Reading a nanobody interface with a Spo0A homolog

The target is a homolog of stage 0 sporulation protein A from Bacillota, possibly a single domain of the full protein.

Target sequence: MNINEMTVLICDDSMFARKKLSMSISGFGVKAVYEAADGEEAVSKYKEFKPDVVFMDIIMPKVTGIEALKQIIAEDPDAKVIMASSVGTQSHLKDALKSGAVDFLQKPIADNDALNVLENVAKGVL

Starting nanobody: DVQLVESGGGLVQPGGSLRLSCAASESLLEFLPLAWYRQGPGEQRELVAVIDPDGSTIYADSVKGRFTISRDNAKNMVYLLMSNLRPEDTAVYYCNRPVSSPWGQGTQVTVSS

Modelled complex:
């Protein structure tokens, strides 16, 4: 598939981090970018839009990123979820990876890393 | 962050074999996709092989049937077994996570007659 056919969901309770990543991904020419500010909204928007890629913050209010991941994977085992991690969350990363997350990236997510994710999902590498 | 160190390169004659190693500093490697890339003189870096956590593999057309990617989770290692080497396989080989931008030092493979 091509990047311009891809849809992306960004889940982060920090409005600054969420908007910054959203702007970068829109700049790569994806079809649509959706946003969620908490894990409950993340699950709801995944069910509604079935995005090709999800960037998921580990810590969010209401439903955590890991809990949201588990609910998403239960609904769609093929979901492509990349966890966004802060330093020192090693035990959370292992749980997320065991639960079906594809990989993780350190926050703040660099533009080149976000582009690598999109390209590799489009190629079927991820 | 997961640190990856490539090794096992060297000088080999055409038709020879060589095994490259990728050592991880973290025990998370078994849950992550990992890839080998290469960059020949004056060329762009290209994907060589990918291995997923479930053991699924993808190979570039230029190396299919000659190269085998594998992993040993107990040792936190990923390998690239290169057989029937050709001069055009001469390159610096890199191990990386497909999501990662930073590259290691790589390991030089030289195939000369």
């Amino acid at each position: 598939m091509n990047i311009n056919e891809m849809t992306v969901l960004i889940c982060d309770d920090s409005m600054f981090a969420r908007k910054k990543l959203s702007m970068s991904i829109s700049g790569f020419g994806v079809k649509a970018v959706y946003e969620a500010a908490d894990g409950e909204e993340a699950v709801s928007k995944y069910k509604e839009f079935k995005p090709d890629v999800v960037f998921m913050d580990i810590i969010m209010p209401k439903v955590t990123g890991i809990e949201a991941l588990k609910q998403i994977i239960a609904e769609d085992p093929d979901a492509k979820v990349i966890m966004a991690s802060s330093v020192g969350t090693q035990s959370h990363l292992k749980d997320a990876l065991k639960s079906g997350a594809v990989d993780f990236l350190q926050k703040p997510i660099a533009d080149n890393d976000a582009l690598n994710v999109l390209e590799n999902v489009a190629k079927g590498v991820l | 962050d997961v640190q990856l160190v490539e090794s096992g390169g060297g000088l080999v004659q055409p038709g020879g074999s060589l095994r490259l190693s990728c050592a991880a500093s973290e025990s998370l490697l078994e849950f992550l996709p990992l890839a080998w890339y290469r960059q020949g003189p004056g060329e762009q870096r290209e994907l060589v092989a990918v291995i997923d956590p479930d053991g699924s593999t993808i190979y570039a057309d230029s190396v299919k049937g000659r190269f085998t990617i594998s992993r040993d989770n107990a040792k936190n290692m990923v390998y690239l077994l290169m057989s029937n080497l050709r001069p055009e396989d001469t390159a610096v080989y890199y191990c990386n996570r497909p999501v990662s931008s930073p590259w290691g030092q790589g390991t030089q493979v030289t195939v000369s007659s």

Numbering runs sequentially along each chain and follows no antibody scheme. The site on the target takes in a helix bearing Gln90, Lys94, Leu97 and Lys98, a stretch from Val102 to Gln106, a helix from Asn112 to Asn120, and the tail, Gly124 to Leu126. Nothing here is measured in a laboratory: structures and outcomes alike are computed.

Every replacement is in the binder. Each variant is built from, and compared with, the working design, the best one so far.

What is the expected binding outcome of L28Y with P98M? Prediction: probably greatly diminished binding. In the starting design, Leu28 of CDR1 rests against the target's Lys94 and Leu97. Pro98 of CDR3 lies against the target's Val125 and Leu126, and its backbone hydrogen bonds to Asn120. The variant has no reliable pose. Losing proline's rigidity may unsettle CDR3, but this pair cannot separate the two replacements.

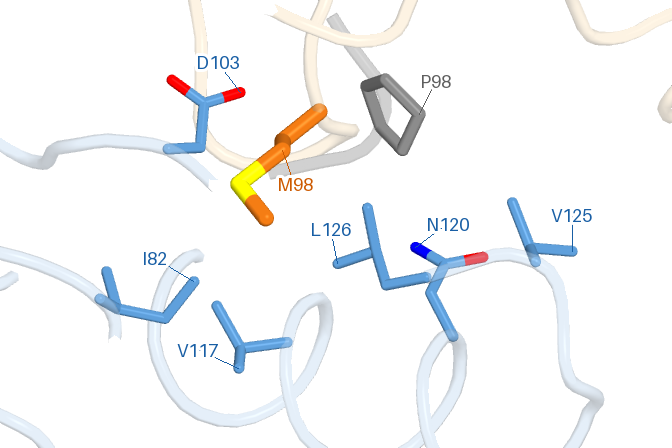
P98M laid onto the earlier pose near the target's Asn120, Val125 and Leu126, with the old side chain gray, the new one orange and target residues blue. Each close-up shows one of several predicted models, with close polar atoms joined by dashes; the description keeps to bonds found in a majority of the models.

Is V99S worth synthesizing if the goal is tighter binding? Prediction: no, it probably binds worse. Val99 of CDR3 touches the target's Asp103, Leu105 and Val117. Serine adds a hydrogen bond to Asp103 and stays beside Leu105, but no longer reaches Val117. The polar gain apparently fails to repay the lost hydrophobic contact.

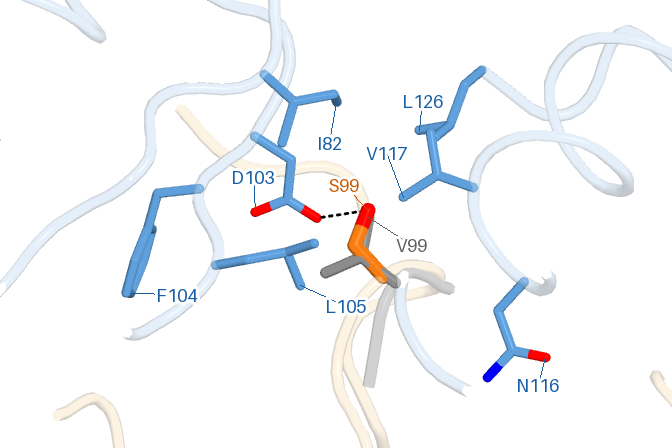
V99S among the target's Asp103, Leu105 and Val117.

Is F31D with R97Y and P98Q a gain, a loss or neutral? Prediction: a large loss. Phe31 of CDR1 normally covers the target's Lys94, Leu97 and Lys98. Arg97 of CDR3 forms a salt bridge with the target's Asp103, lies against Phe104 and hydrogen bonds to its backbone. With these and the binder's Pro98 all replaced, no dependable pose emerges, and the blame cannot be divided.

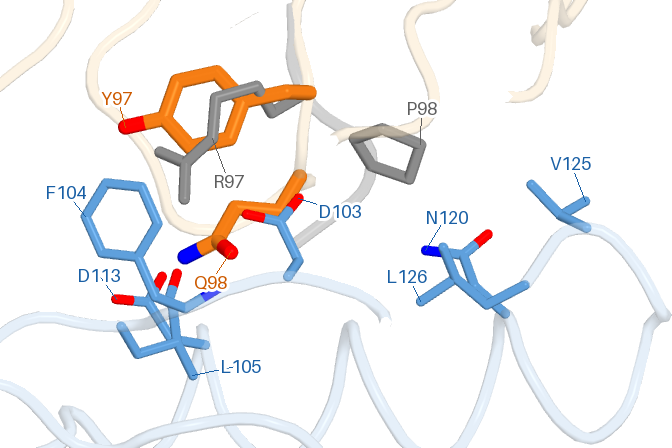
P98Q and R97Y laid onto the earlier pose near the target's Asp103, Phe104 and Asn120.

Is S100R harmful or helpful? Prediction: helpful, apparently. Ser100 of CDR3 only grazes the target's Asp113 and Asn116. Arginine forms a salt bridge with Asp113, leans on Leu105 and hydrogen bonds through its backbone to Asn116. A long, positive side chain seems well suited to an acid with a hydrophobic neighbor. Although the binder's Glu26 loses its hydrogen bond to the target's Gln90, S100R enters the working design.

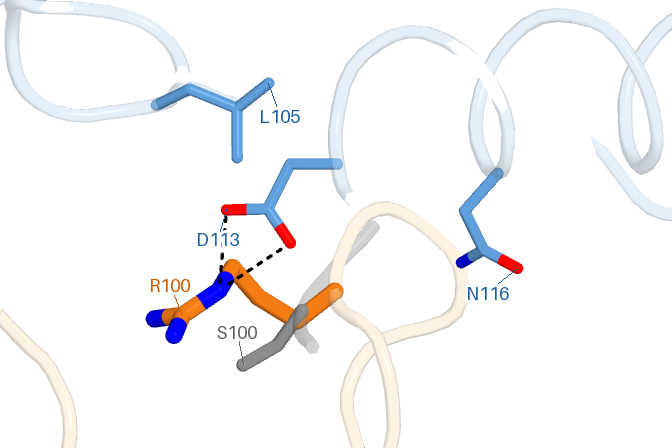
S100R beside the target's Leu105, Asp113 and Asn116.

Is the interaction likely to be reinforced by P33I? Prediction: no, likely severely undermined. Pro33 of CDR1 sits against the target's Leu126. Isoleucine is a reasonable partner for leucine, yet the variant finds no convincing pose. The contacts do not explain this, though proline may help shape the loop.

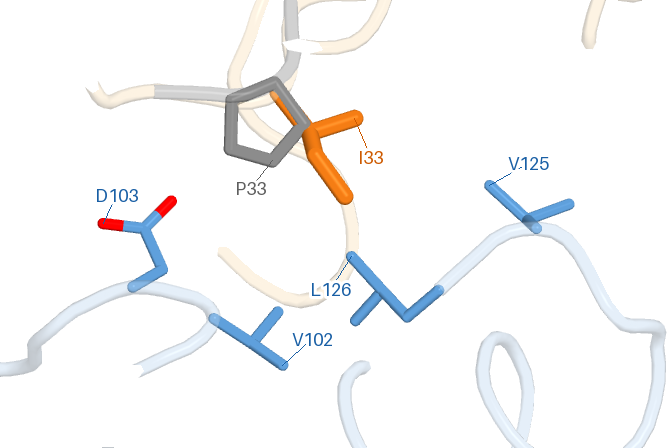
P33I laid onto the earlier pose near the target's Val125 and Leu126.

What should we expect from P33I together with I58R? Prediction: probably improved binding. Ile33 touches the target's Leu126, as proline does. In CDR2, Ile58 scarcely reaches the target's Gly124 and Val125, whereas arginine hydrogen bonds to the backbone of both and lies along Val125. The binder's Leu32 loses touch with the target's Phe104. Only I58R distinguishes this variant from the previous one, so it accounts for the recovery, plausibly by securing the target's tail. Both replacements are carried forward.

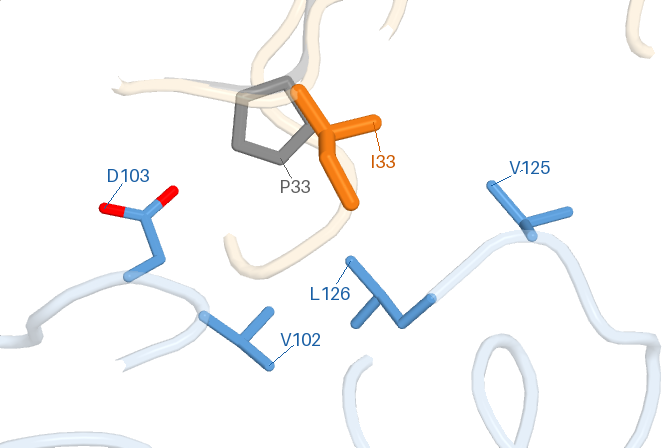
P33I beside the target's Val102, Val125 and Leu126.

Would R58I with R100S be worth making for tighter binding? Prediction: no, it probably binds far worse. These reversions remove the binder's hydrogen bonds to the target's tail and its salt bridge with Asp113, and no trustworthy pose remains. What is left is the starting sequence plus P33I, so Ile33 again fares badly without Arg58.

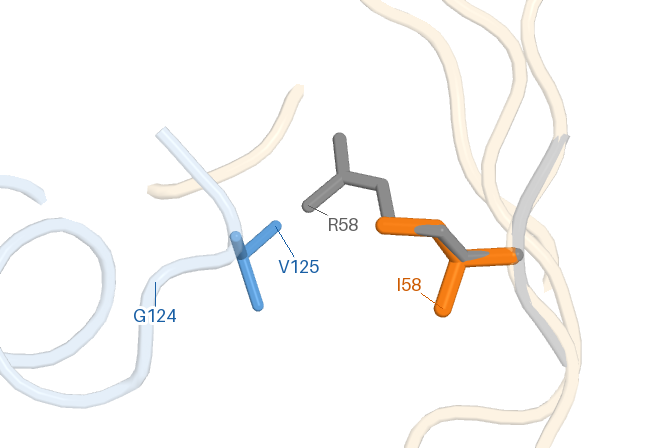
R58I laid onto the earlier pose near the target's Gly124 and Val125.

Gain, loss or neutral for I33W? Prediction: a loss. Tryptophan keeps isoleucine's contact with the target's Leu126 and also reaches Val102. Meanwhile, the binder's Arg97 stops lying against the target's Phe104, and its Val99 parts from Leu126. The bulky ring may win its own contact by displacing CDR3.

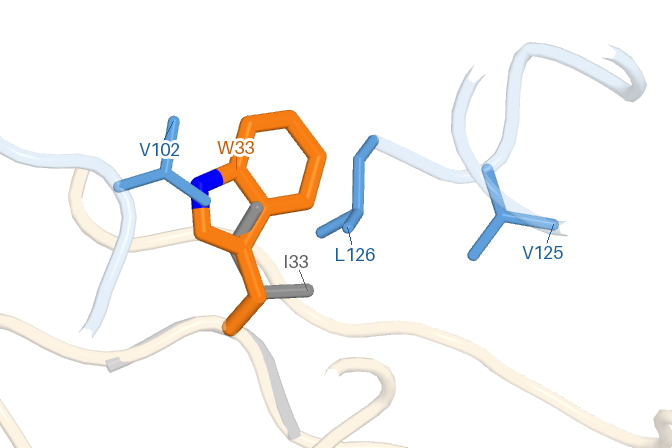
I33W beside the target's Val102, Val125 and Leu126.

Does F31L harm or help? Prediction: neither, apparently. Leucine meets the same target residues as phenylalanine: Lys94, Leu97 and Lys98. Lysine has a hydrocarbon stem beneath its charge, so this patch probably accepts a hydrophobic side chain with or without a ring. The working design keeps Phe31.

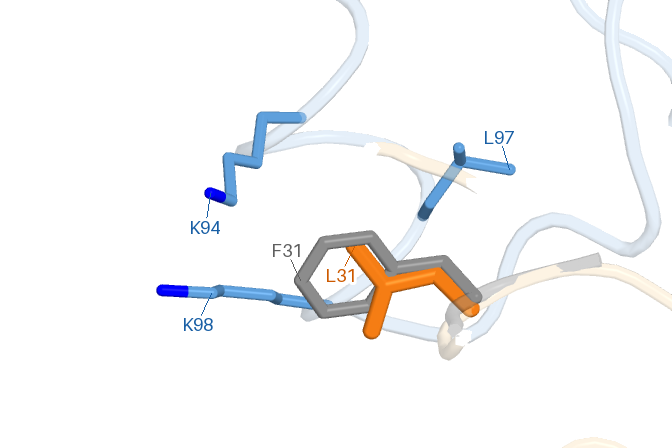
F31L against the target's Lys94, Leu97 and Lys98.

Are L32Y, R58L and S101L together likely to strengthen the interaction? Prediction: no, they likely weaken it greatly. In the working design, Leu32 of CDR1 touches the target's Leu97 and Asp103, while Ser101 of CDR3 touches Asn112 and hydrogen bonds through its backbone to Asp113. The variant cannot be placed reliably. Leucine's side chain cannot supply Arg58's hydrogen bonds to the tail, a plausible cause, though the other replacements may contribute.

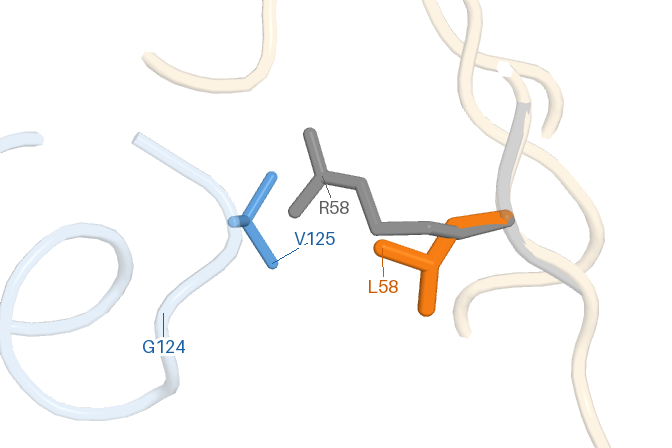
R58L laid onto the earlier pose near the target's Gly124 and Val125.

What is the likely result of L32F with P102S? Prediction: probably unchanged binding. Phe32 keeps leucine's contacts with the target's Leu97 and Asp103 and adds Phe104. In CDR3, Pro102 only brushes the target's Asp113, and serine makes no lasting contact. The binder's Val99 and Ser101 pick up contacts with the target's Asn116, while Arg100 leaves Leu105. These shifts may cancel, and neither replacement is kept.

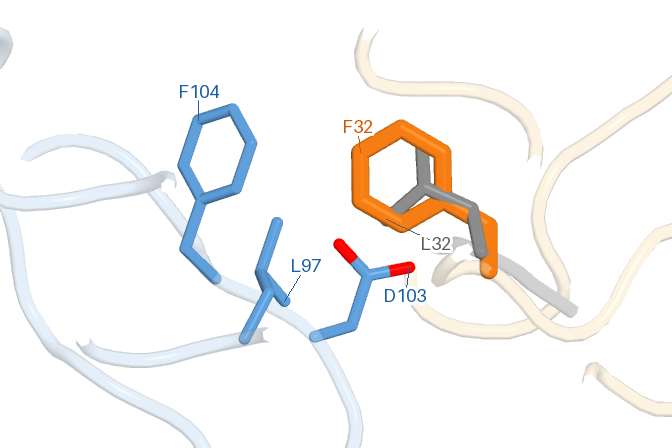
L32F beside the target's Leu97, Asp103 and Phe104.

Is L28Y worth synthesizing for tighter binding? Prediction: probably not, as binding looks unchanged. The binder's Leu28 by now touches the target's Lys94, Leu97 and Phe104, and tyrosine keeps the latter two. This tolerance casts suspicion on P98M in the first variant, although the surrounding sequence has changed since then. Leu28 stays.

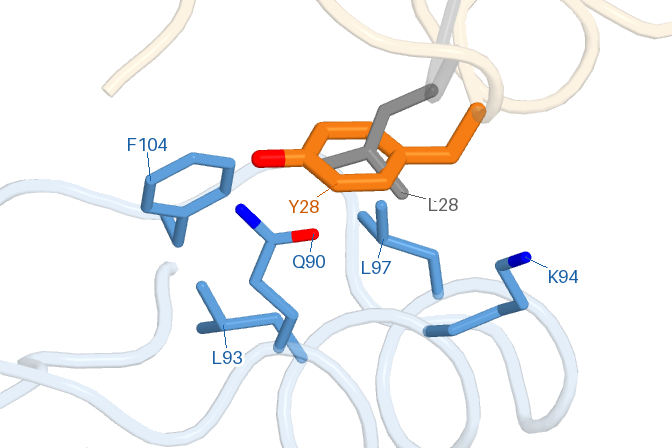
L28Y near the target's Lys94, Leu97 and Phe104.

How would you label R97P with P98Q: gain, loss or neutral? Prediction: a large loss, with no credible pose. Proline at binder position 97 cannot reproduce arginine's salt bridge to the target's Asp103 or its hydrogen bond to Phe104. Glutamine also loosens the backbone at position 98, which in the working design hydrogen bonds to the target's Asn116 and Asn120. Either change could be responsible.

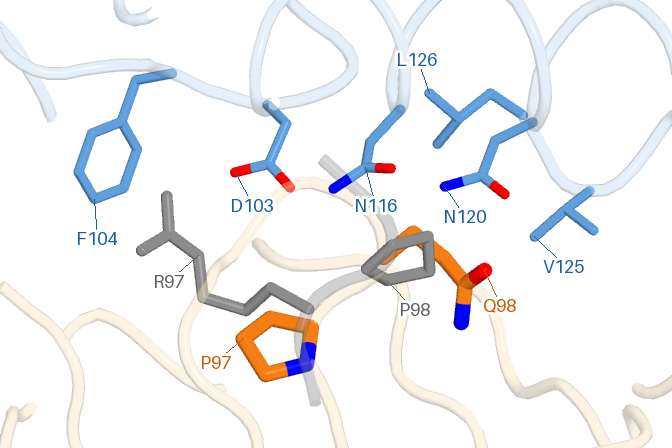
P98Q and R97P near the target's Asp103, Phe104, Asn116 and Asn120.

Is the combination of L28V, L34M and S101A harmful or helpful? Prediction: helpful, apparently. Val28 holds the target's Lys94 and Leu97 but gives up Phe104. Position 34 in CDR1 has no steady target contact as either leucine or methionine. Ala101 preserves serine's contact with the target's Asn112 and its backbone hydrogen bond to Asp113, and adds contact with Asn116. The binder's Ser27 gains a hydrogen bond to the target's Lys94 as Phe31 leaves that residue. Smaller side chains may let the loops settle, but no replacement can be credited alone. All three join the working design.

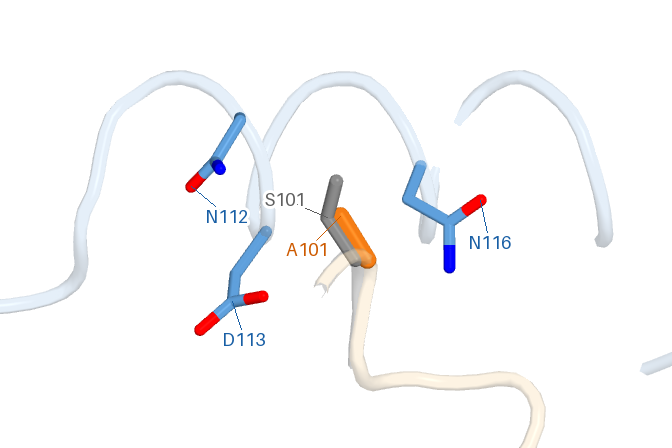
S101A beside the target's Asn112, Asp113 and Asn116.

Will R58T, V99N and R100L together reinforce the interaction? Prediction: no, they likely undermine it severely. Threonine is probably too short to reach the target's tail as Arg58 does. Asparagine puts a polar group where Val99 meets the target's Leu105, Val117 and Leu126, and leucine cannot form Arg100's salt bridge with Asp113. Each is a possible reason why no reliable pose is found.

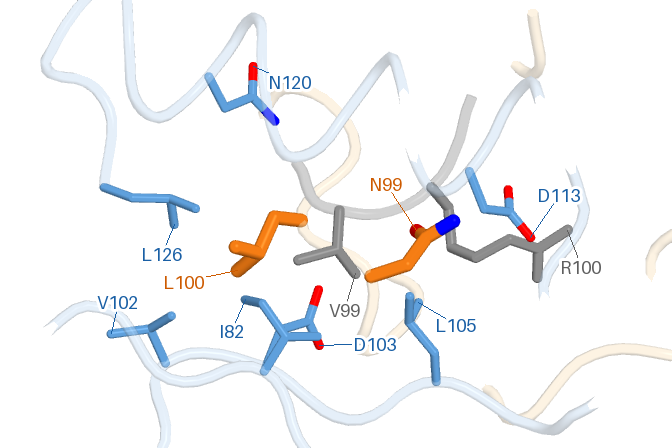
V99N and R100L laid onto the earlier pose near the target's Asp103, Leu105, Asp113 and Leu126.

What binding outcome do you expect from S27I, R97I and P102H? Prediction: probably diminished binding. Ile27 loses serine's hydrogen bond to the target's Lys94. Ile97 hardly touches Asp103, forfeiting the salt bridge and the hold on Phe104, and His102 loses proline's faint contacts. The binder's Val2 also leaves the target's Phe104, and Val28 leaves Lys94 and Leu97. New hydrophobic contacts, from the binder's Leu47 and Val50 to the target's Val125 and from Val99 to Ile82, may soften the loss.

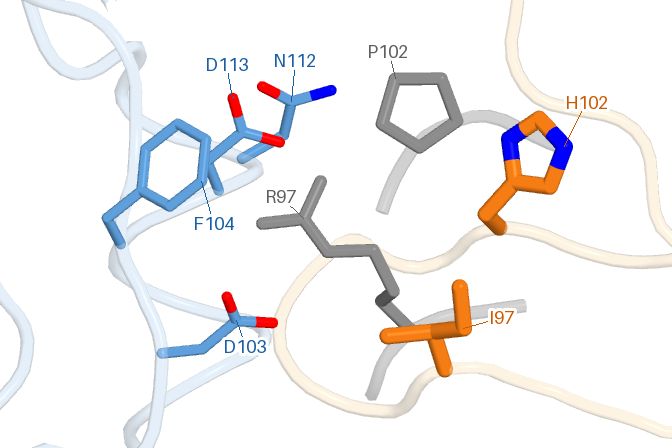
R97I and P102H near the target's Asp103, Phe104, Asn112 and Asp113.

For tighter binding, is V28I with L32P worth making? Prediction: no, it probably binds worse. Ile28 keeps valine's contacts with the target's Lys94 and Leu97 and adds Phe104. Pro32 stays beside the target's Asp103 but loses leucine's contact with Leu97. Since position 28 accepts several side chains, proline is the likelier cause, perhaps through that lost contact or a strained CDR1.

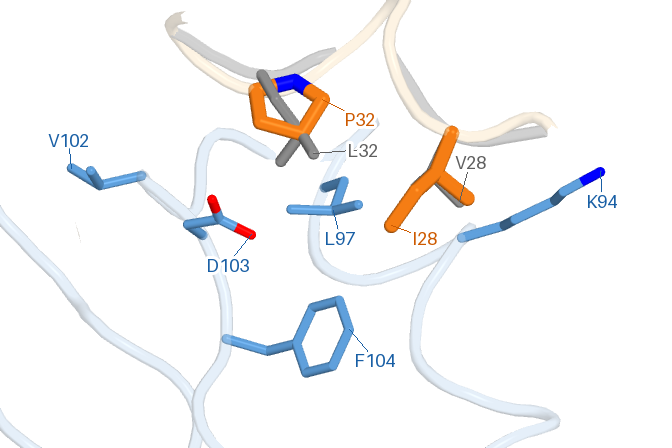
V28I and L32P near the target's Lys94, Leu97, Asp103 and Phe104.

Is R97K a gain, a loss or neutral? Prediction: a large loss. Lysine keeps the salt bridge with the target's Asp103 but neither lies against Phe104 nor hydrogen bonds to its backbone. Despite some new contacts elsewhere, the binder's Val28, Arg58 and Arg100 lose their links to the target's Lys94, Gly124 and Leu105, respectively. Charge alone seems insufficient here: arginine's flat guanidinium group can serve neighboring residues at once. The contacts do not fully explain why lysine fares worse than the variant containing Ile97.

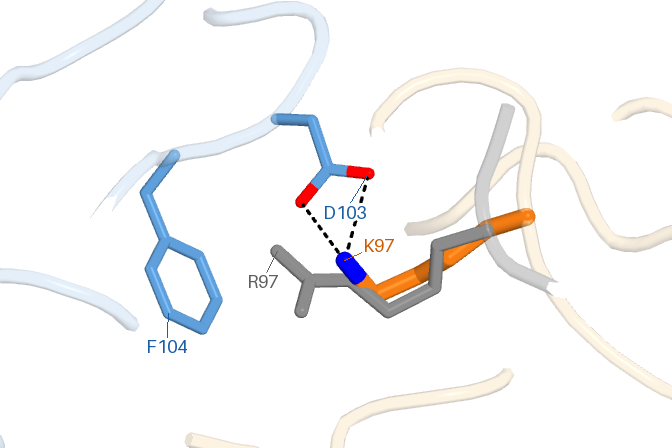
R97K beside the target's Asp103 and Phe104.

The best design overall carries L28V, P33I, L34M, I58R, S100R and S101A. It is predicted to bind far better than the starting nanobody, with a confidently modelled interface.

Final sequence: DVQLVESGGGLVQPGGSLRLSCAASESVLEFLIMAWYRQGPGEQRELVAVIDPDGSTRYADSVKGRFTISRDNAKNMVYLLMSNLRPEDTAVYYCNRPVRAPWGQGTQVTVSS

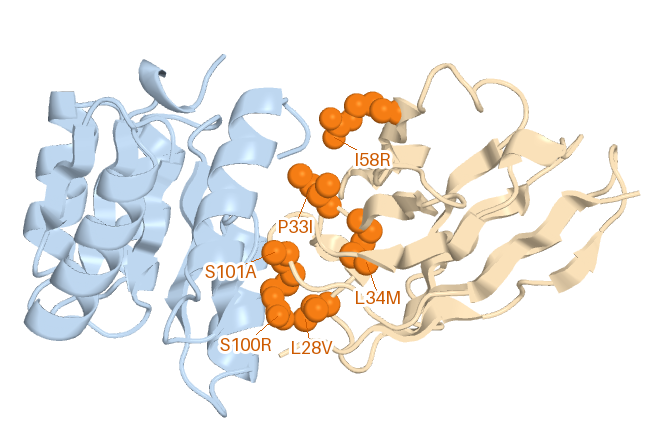
The final complex, with the target pale blue, the binder pale orange and the side chains that differ from the start as orange spheres.

So what does this target want from a binder? The predictions favor arginine at three binder positions: 97 for the target's Asp103 and Phe104, 100 for Asp113 and Leu105, and 58 for the backbone of Gly124 and Val125. They favor a hydrophobic Val99 against the target's Leu105, Val117 and Leu126, and keeping Pro98, though that proline is never replaced alone. A small residue at binder position 101 appears to suit the target's helix around Asp113.

In CDR1, the predictions favor hydrophobic side chains at 28, 31 and 32 around the target's Leu97, with some freedom of size. Isoleucine at 33 is supported only alongside Arg58. They argue against lysine at 97, serine at 99, tryptophan at 33 and, less certainly, proline at 32.